The target was a GNAT family N-acetyltransferase from Aeromicrobium. Its binding site was a mostly helical surface where small and hydrophobic side chains lay beside charged ones. All structures and binding outcomes described here were computed by a predictive model, not measured.

Target sequence: MKVIRAQLAEVSEAAPLFAAYREFYGEPYDLEASASFLARRLARDESIVLIVRDGDRAVGFSQIYPAFSSTRLAPIWILNDLYVLEDARGAGAVDALLHTAATLAVDAGAVSIELATAHANLRAQAVYDRSGYQADEVFRHYEKQLP

Starting minibinder, 71 residues: MIELLKKIKAQLPALDRDTAIDIIALMLLVIEAYEKYAKSKGKDREKNRANLQKRIDQLIKKAEKNGIKTN

In silico complex, binder last:
């Protein structure tokens, strides 16, 4: 499995994976909207997009949003999206994405990578646990829907 | 197809940045669809040609909605 960091030119490769990811989570499959979103973030330097390939086939991706920790006065990375095609799971694609994200984050000076996963998603939790992530038991997440 | 893409690209500087980026994303989808069609044979070629036409139609629709001349 090989991981690349996508530039604008690779949006056409990432977009089907991002569209499939959104569909997996209950959104309509929309290749155009997915490509547009990825391109806007990449062109503005607002995201890091990783693509994992099995040979010539893109089988997964991750989308990361750089951010900051105010109390640590330092960059952090938010690993917002992680998705591998069902027929490519269990072959190390997720581990390759997580490893590359960590390597790039260290190189960029980030002091941590943060992510969230559903309480019910025990498989994802196990993956993150063995990858060195620690569950946060201190802070409660709040959300306000806006019009 | 190459002439269409050149014509659209030449008009991108007149657009706001986000609109231009959206159109670039659609152009990249057309290029990918063309490459897949060009490499394909048999039944896959017909399917890929239909997909290419779909991506071209979407690009033209978006470009013309934003005042870009495509013909």
């Amino acid at each position: 499995m090989k991981v690349i960091r996508a530039q604008l030119a690779e949006v056409s490769e990432a977009a089907p994976l991002f569209a499939a990811y959104r569909e997996f989570y209950g959104e309509p499959y929309d290749l155009e909207a997915s490509a547009s979103f990825l391109a806007r973030r990449l062109a503005r330097d607002e995201s890091i997009v990783l693509i994992v390939r099995d040979g010539d086939r893109a089988v997964g991706f991750s989308q990361i949003y750089p951010a900051f920790s105010s109390t640590r006065l330092a960059p952090i990375w938010i690993l917002n999206d992680l998705y591998v095609l069902e027929d490519a799971r269990g072959a190390g694609a997720v581990d390759a994405l997580l490893h590359t994200a960590a390597t790039l984050a260290v190189d960029a000076g980030a002091v941590s990578i943060e992510l969230a996963t559903a309480h019910a998603n025990l498989r994802a939790q196990a993956v993150y646990d063995r990858s060195g992530y620690q569950a946060d038991e201190v802070f409660r997440h709040y959300e306000k829907q806006l019009p | 197809m190459i002439e269409l893409l050149k014509k659209i690209k030449a008009q991108l500087p007149a657009l706001d940045r986000d609109t231009a980026i959206d159109i670039i994303a659609l152009m990249l989808l057309v290029i990918e669809a063309y490459e897949k069609y060009a490499k394909s044979k048999g039944k896959d070629r017909e399917k890929n040609r239909a997909n290419l036409q779909k991506r071209i139609d979407q690009l033209i629709k978006k470009a013309e909605k934003n005042g870009i001349k495509t013909n």

The binder's second helix lay across the site. At one end, its Asp18 and Asp22 faced target Arg40, with Asp18 also reaching target Arg44. Farther along, binder Ala25, Leu28 and Leu29 covered a patch formed by target Leu8, Ser12, Leu31 and Ala35. Each variant was made from the template, meaning the best design so far, and all substitutions were in the binder.

The first variant combined Asp18 to Val, Leu29 to Lys and Lys62 to Glu, and was predicted to bind far worse. No reliable pose emerged. Valine could not keep the salt bridges to target Arg40 and Arg44, and lysine brought charge to a largely nonpolar patch, so either may have contributed.

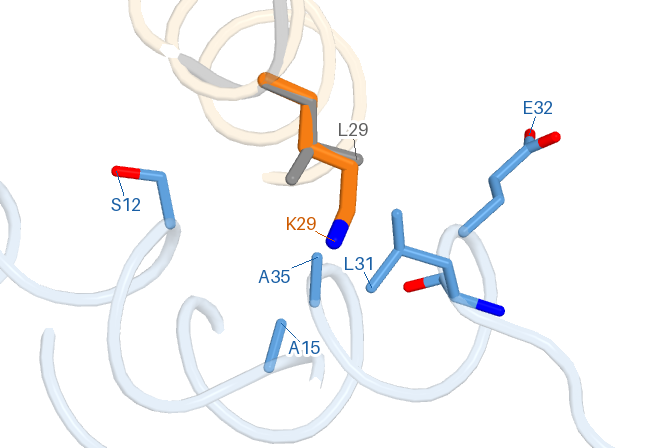
Leu29 to Lys is overlaid on the template's pose, with the old side chain gray, the new one orange, and target residues including Ser12, Leu31 and Ala35 blue. Here and below, any dashes link polar atoms that lie close in one sampled model; the text goes by what most predictions agree on, which may be fewer bonds.

Asp18 to Tyr, Ala25 to Arg and Gln58 to Lys together gave a large predicted loss. The binder's placement became uncertain. Besides removing an acid, this variant put a long side chain where a methyl group had met target Ala35, possibly crowding the helices.

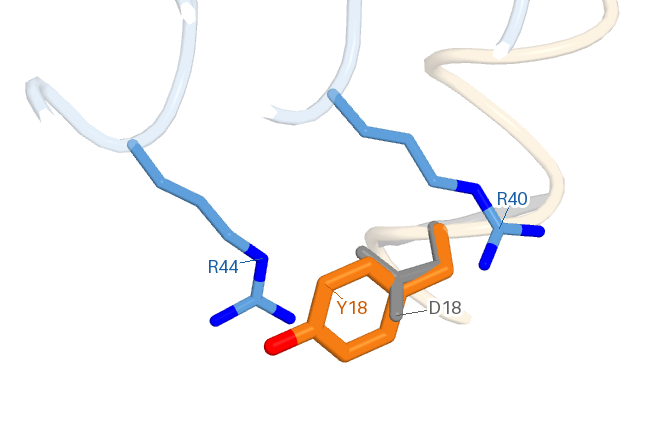
Asp18 to Tyr is superimposed on the template's pose beside target Arg40 and Arg44.

Changing Asp18 to Lys, Leu28 to Phe and Glu32 to Gln was computed to be strongly unfavorable. The complex had no dependable arrangement. Repulsion between lysine and the target's arginines was plausible, but could not be separated from the changes facing target Leu8 and Ser12.

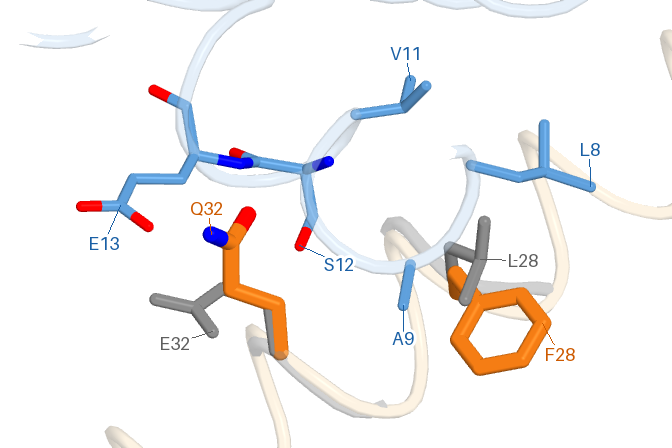
Leu28 to Phe and Glu32 to Gln are overlaid on the template's pose near target Leu8 and Ser12.

With Glu32 to Tyr, Arg45 to Ser and Arg55 to Gln, predicted affinity was essentially unchanged, and the template was retained. Tyrosine rested against target Ser12 as glutamate had, binder position 45 still made no lasting contact, and position 55 still only grazed target Leu31.

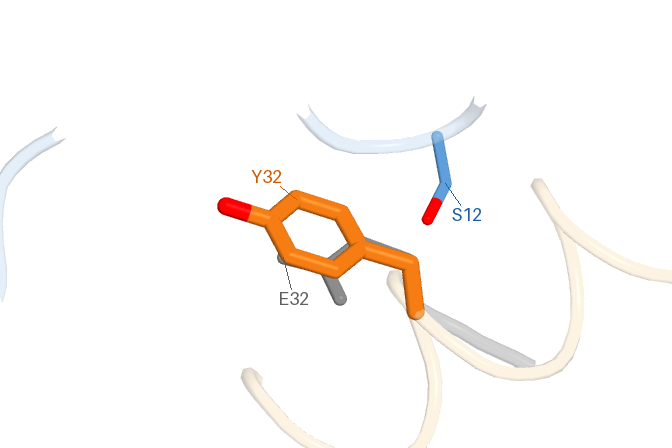
Binder Glu32 to Tyr is shown beside target Ser12.

Leu29 to Trp, on its own, was expected to hurt greatly. Leucine had nestled among target Ser12, Leu31 and Ala35, whereas the tryptophan variant could not be placed reliably. The indole ring was probably too large for that space.

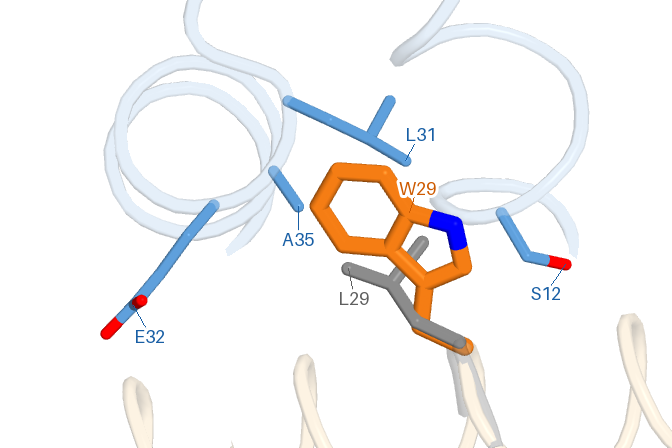
Leu29 to Trp is superimposed on the template's pose among target Ser12, Leu31, Glu32 and Ala35.

Asp18 to Asn lowered predicted affinity. The pose also became uncertain. Asparagine is close to aspartate in size but neutral, so this comparison suggested that the charge pairing with target Arg40 and Arg44 mattered.

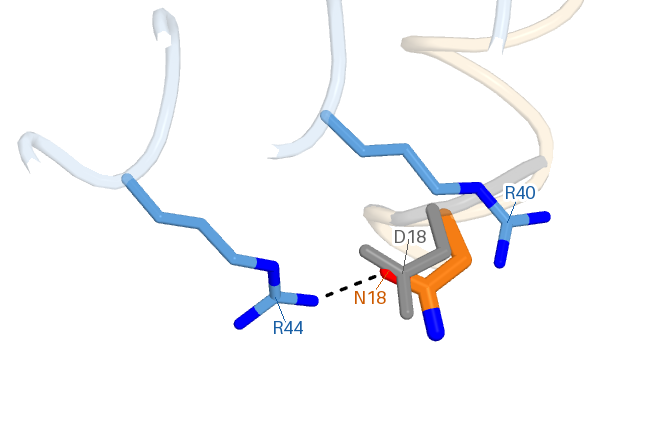
Asp18 to Asn appears with target Arg40 and Arg44.

A variant carrying Asp22 to His, Leu29 to Phe and Glu32 to Gln was predicted to bind much worse. It lacked a well-defined pose. Asp22 had formed a hydrogen bond to target Ser36 and a salt bridge to target Arg40. Losing that acid, or adding a ring at binder position 29, could have been responsible.

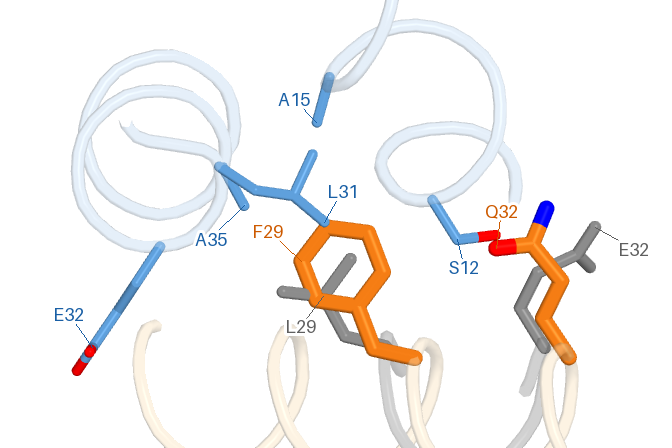
Leu29 to Phe and Glu32 to Gln are shown near target Ser12, Leu31 and Ala35.

Arg17 to Lys, Leu29 to Tyr and Lys62 to Phe were jointly computed to be very unfavorable. No trustworthy complex resulted. Another aromatic ring replacing Leu29 fitted the crowding explanation, although the variant also altered Arg17, which had hydrogen-bonded to the backbone of target Ala43.

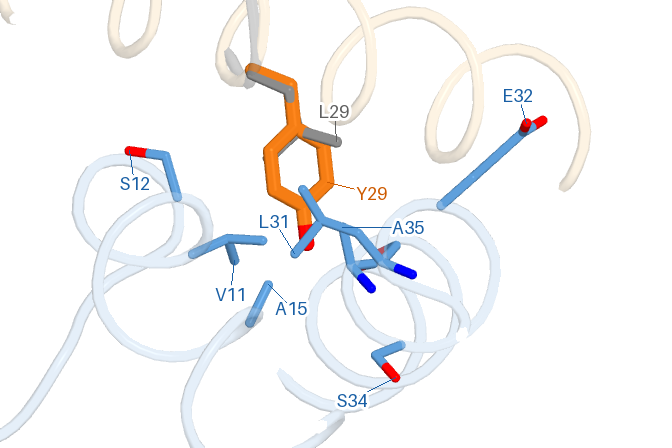
Leu29 to Tyr is overlaid on the template's pose near target Ser12, Leu31 and Ala35.

Gln58 to Asn produced a large predicted gain, and this variant became the template. Glutamine, on the binder's third helix, had only brushed target Glu32. Asparagine, one methylene shorter, lay against it and made a hydrogen bond. Binder Leu29 now reached the same glutamate, while binder Arg55 formed a salt bridge with it and settled against target Leu31. The shorter amide apparently let this region seat more closely.

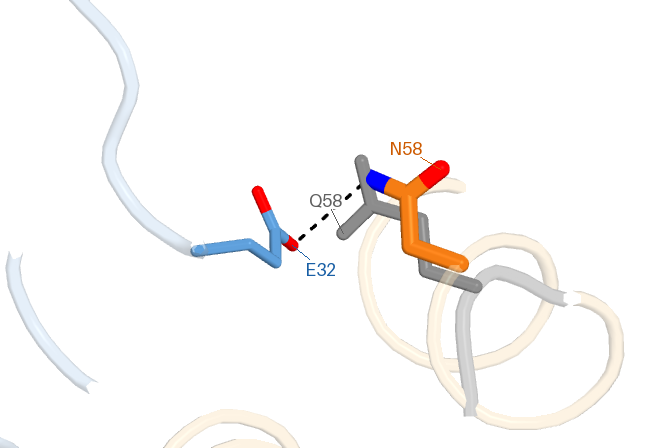
Gln58 to Asn is shown with target Glu32.

On the new template, Ile21 to Leu was expected to hurt. Isoleucine had touched target Ala39, Arg40 and Ala43, and leucine no longer reached Ala39. Moving the side chain's branch point may have loosened the local fit.

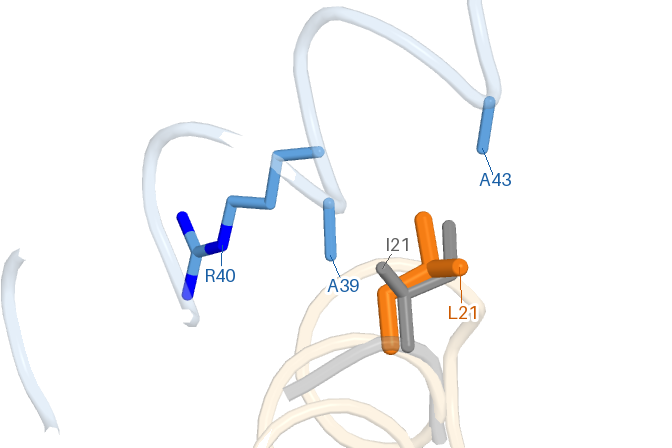
Ile21 to Leu appears beside target Ala39, Arg40 and Ala43.

Predicted affinity was lower with Leu28 to Met. Leucine had rested on target Leu8, whereas methionine merely skimmed target Ala9 and Ser12. The flexible, unbranched chain seemed a poor replacement in this leucine-to-leucine contact.

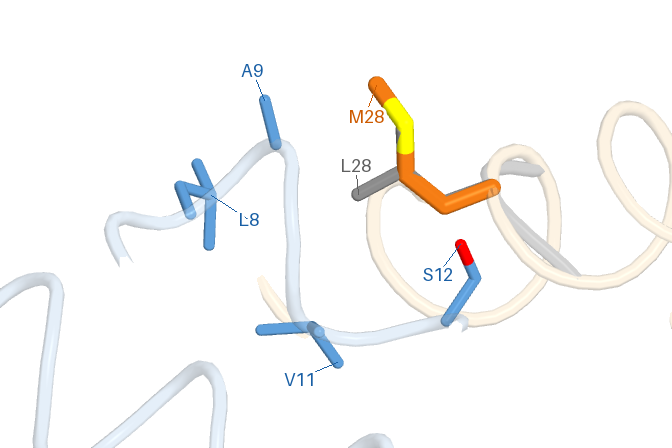
Leu28 to Met is drawn with target Leu8, Ala9, Val11 and Ser12.

Asp18 to Trp brought a large predicted loss. Tryptophan lay against target Arg40 and Arg44, but the salt bridges were gone. A broad aromatic surface apparently could not make up for the missing charge.

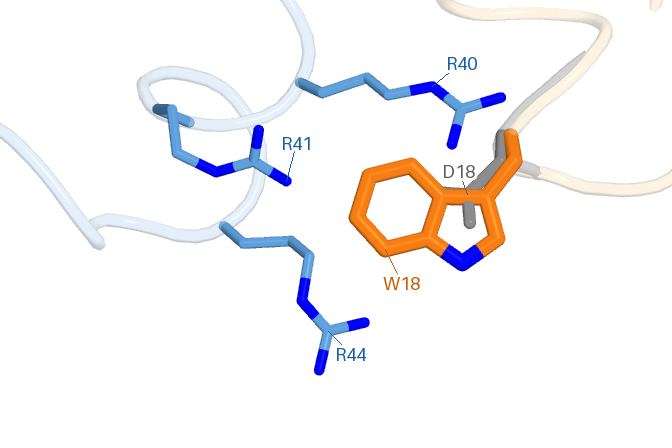
Asp18 to Trp is shown near target Arg40, Arg41 and Arg44.

The Leu26 to Thr variant was predicted to bind far worse. Threonine exchanged leucine's packing against target Glu32 for a hydrogen bond, and binder Asn58 lost its own packing on that glutamate. The new polar contact was probably worth less than the close fit it displaced.

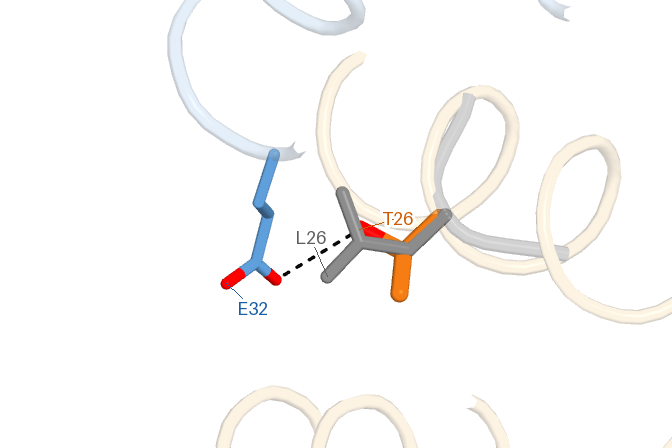
Leu26 to Thr appears beside target Glu32.

Together, Asp18 to Gln, Leu29 to Met and Glu32 to Asp were expected to hurt severely. The binder found no convincing position. Each change looked modest, but the set removed a charge facing the target's arginines and reshaped side chains against target Ser12, leaving the blame unresolved.

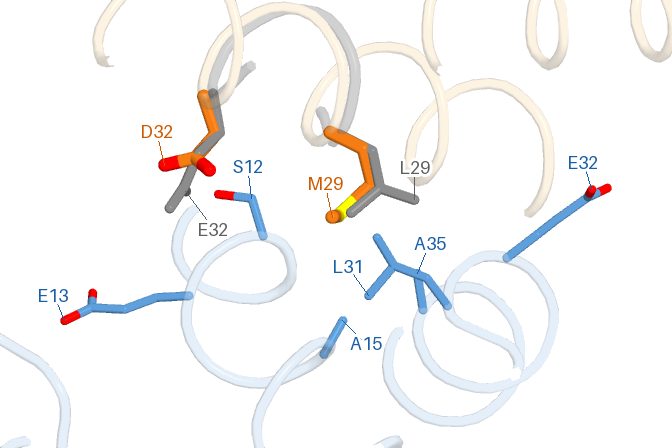
Leu29 to Met and Glu32 to Asp are drawn near target Ser12, Leu31 and Ala35.

Predicted affinity was much lower after Ile21 to Tyr, Asp22 to Ser and Glu32 to Tyr. The pose was unreliable. Since tyrosine at binder position 32 had been tolerated earlier, suspicion fell on the added bulk near target Ala39 and Ala43 or the loss of Asp22's salt bridge to target Arg40.

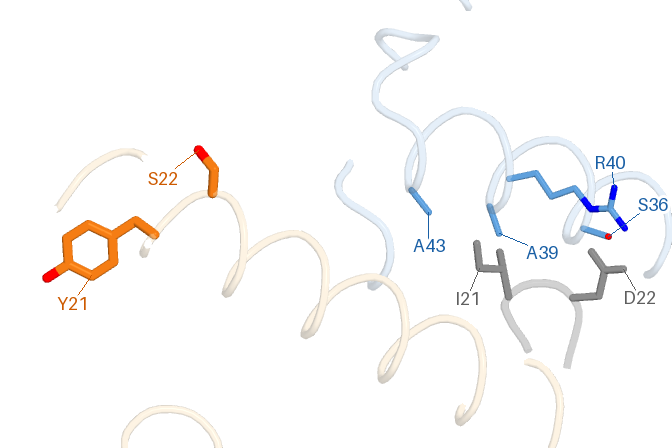
Ile21 to Tyr and Asp22 to Ser are overlaid on the template's pose beside target Ser36, Ala39, Arg40 and Ala43.

Combining Ile21 to Leu, Glu32 to Ala and Arg55 to Leu was computed to be favorable, and all three entered the template. Leu21 again missed target Ala39, and Ala32 scarcely reached target Ser12. Leu55 lay against target Glu32, giving up arginine's salt bridge there and its contact with target Leu31. These contacts did not readily explain the gain. Because Leu21 alone had been unfavorable, the benefit presumably came from the other substitutions or from the combination.

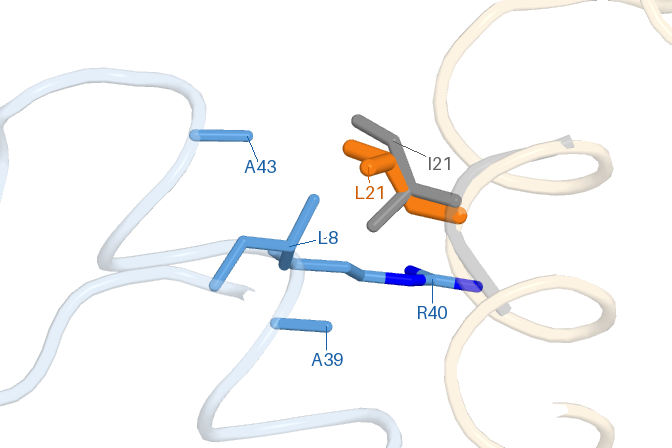
Ile21 to Leu is shown with target Leu8, Ala39, Arg40 and Ala43.

Asp18 to Tyr, made alone on this template, gave a predicted loss. Tyrosine contacted target Arg40 and Arg44 and hydrogen-bonded to Arg44, but formed no salt bridge. As with asparagine and tryptophan, the absent negative charge was the likely cause.

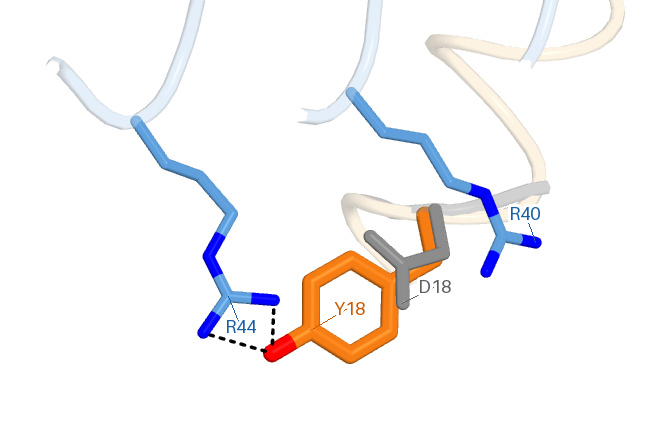
Asp18 to Tyr appears with target Arg40 and Arg44.

The best design overall carried Ile21 to Leu, Glu32 to Ala, Arg55 to Leu and Gln58 to Asn. It was predicted to bind far better than the starting design, with a confidently modelled interface.

Final sequence: MIELLKKIKAQLPALDRDTALDIIALMLLVIAAYEKYAKSKGKDREKNRANLQKLIDNLIKKAEKNGIKTN

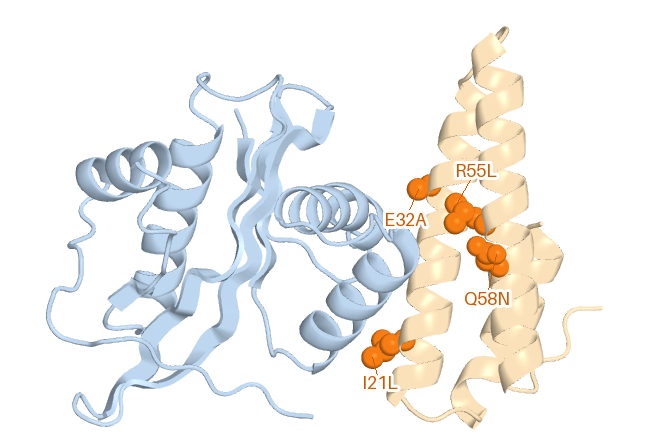
The final complex has the target in pale blue and the binder in pale orange, with side chains that differ from the start as orange spheres.

For this target, the predictions favored a binder with acids facing the arginines: Asp18 against target Arg40 and Arg44 and, on less direct evidence, Asp22 against target Arg40. Nearby, binder Arg17 retained its hydrogen bond to the backbone of target Ala43. Along the rest of the second helix, they favored aliphatic side chains: isoleucine at position 21 (or leucine alongside Ala32 and Leu55), Ala25 against target Ala35, Leu26 against target Glu32, Leu28 against target Leu8, and Leu29 among target Ser12, Leu31 and Ala35. On the third helix, Asn58 hydrogen-bonding to target Glu32 gave the clearest predicted gain, and Leu55 shared that partner. The predictions argued against removing the charge at binder position 18, placing a bulky aromatic ring at 29, or trading the leucines at 26 and 28 for threonine and methionine, respectively.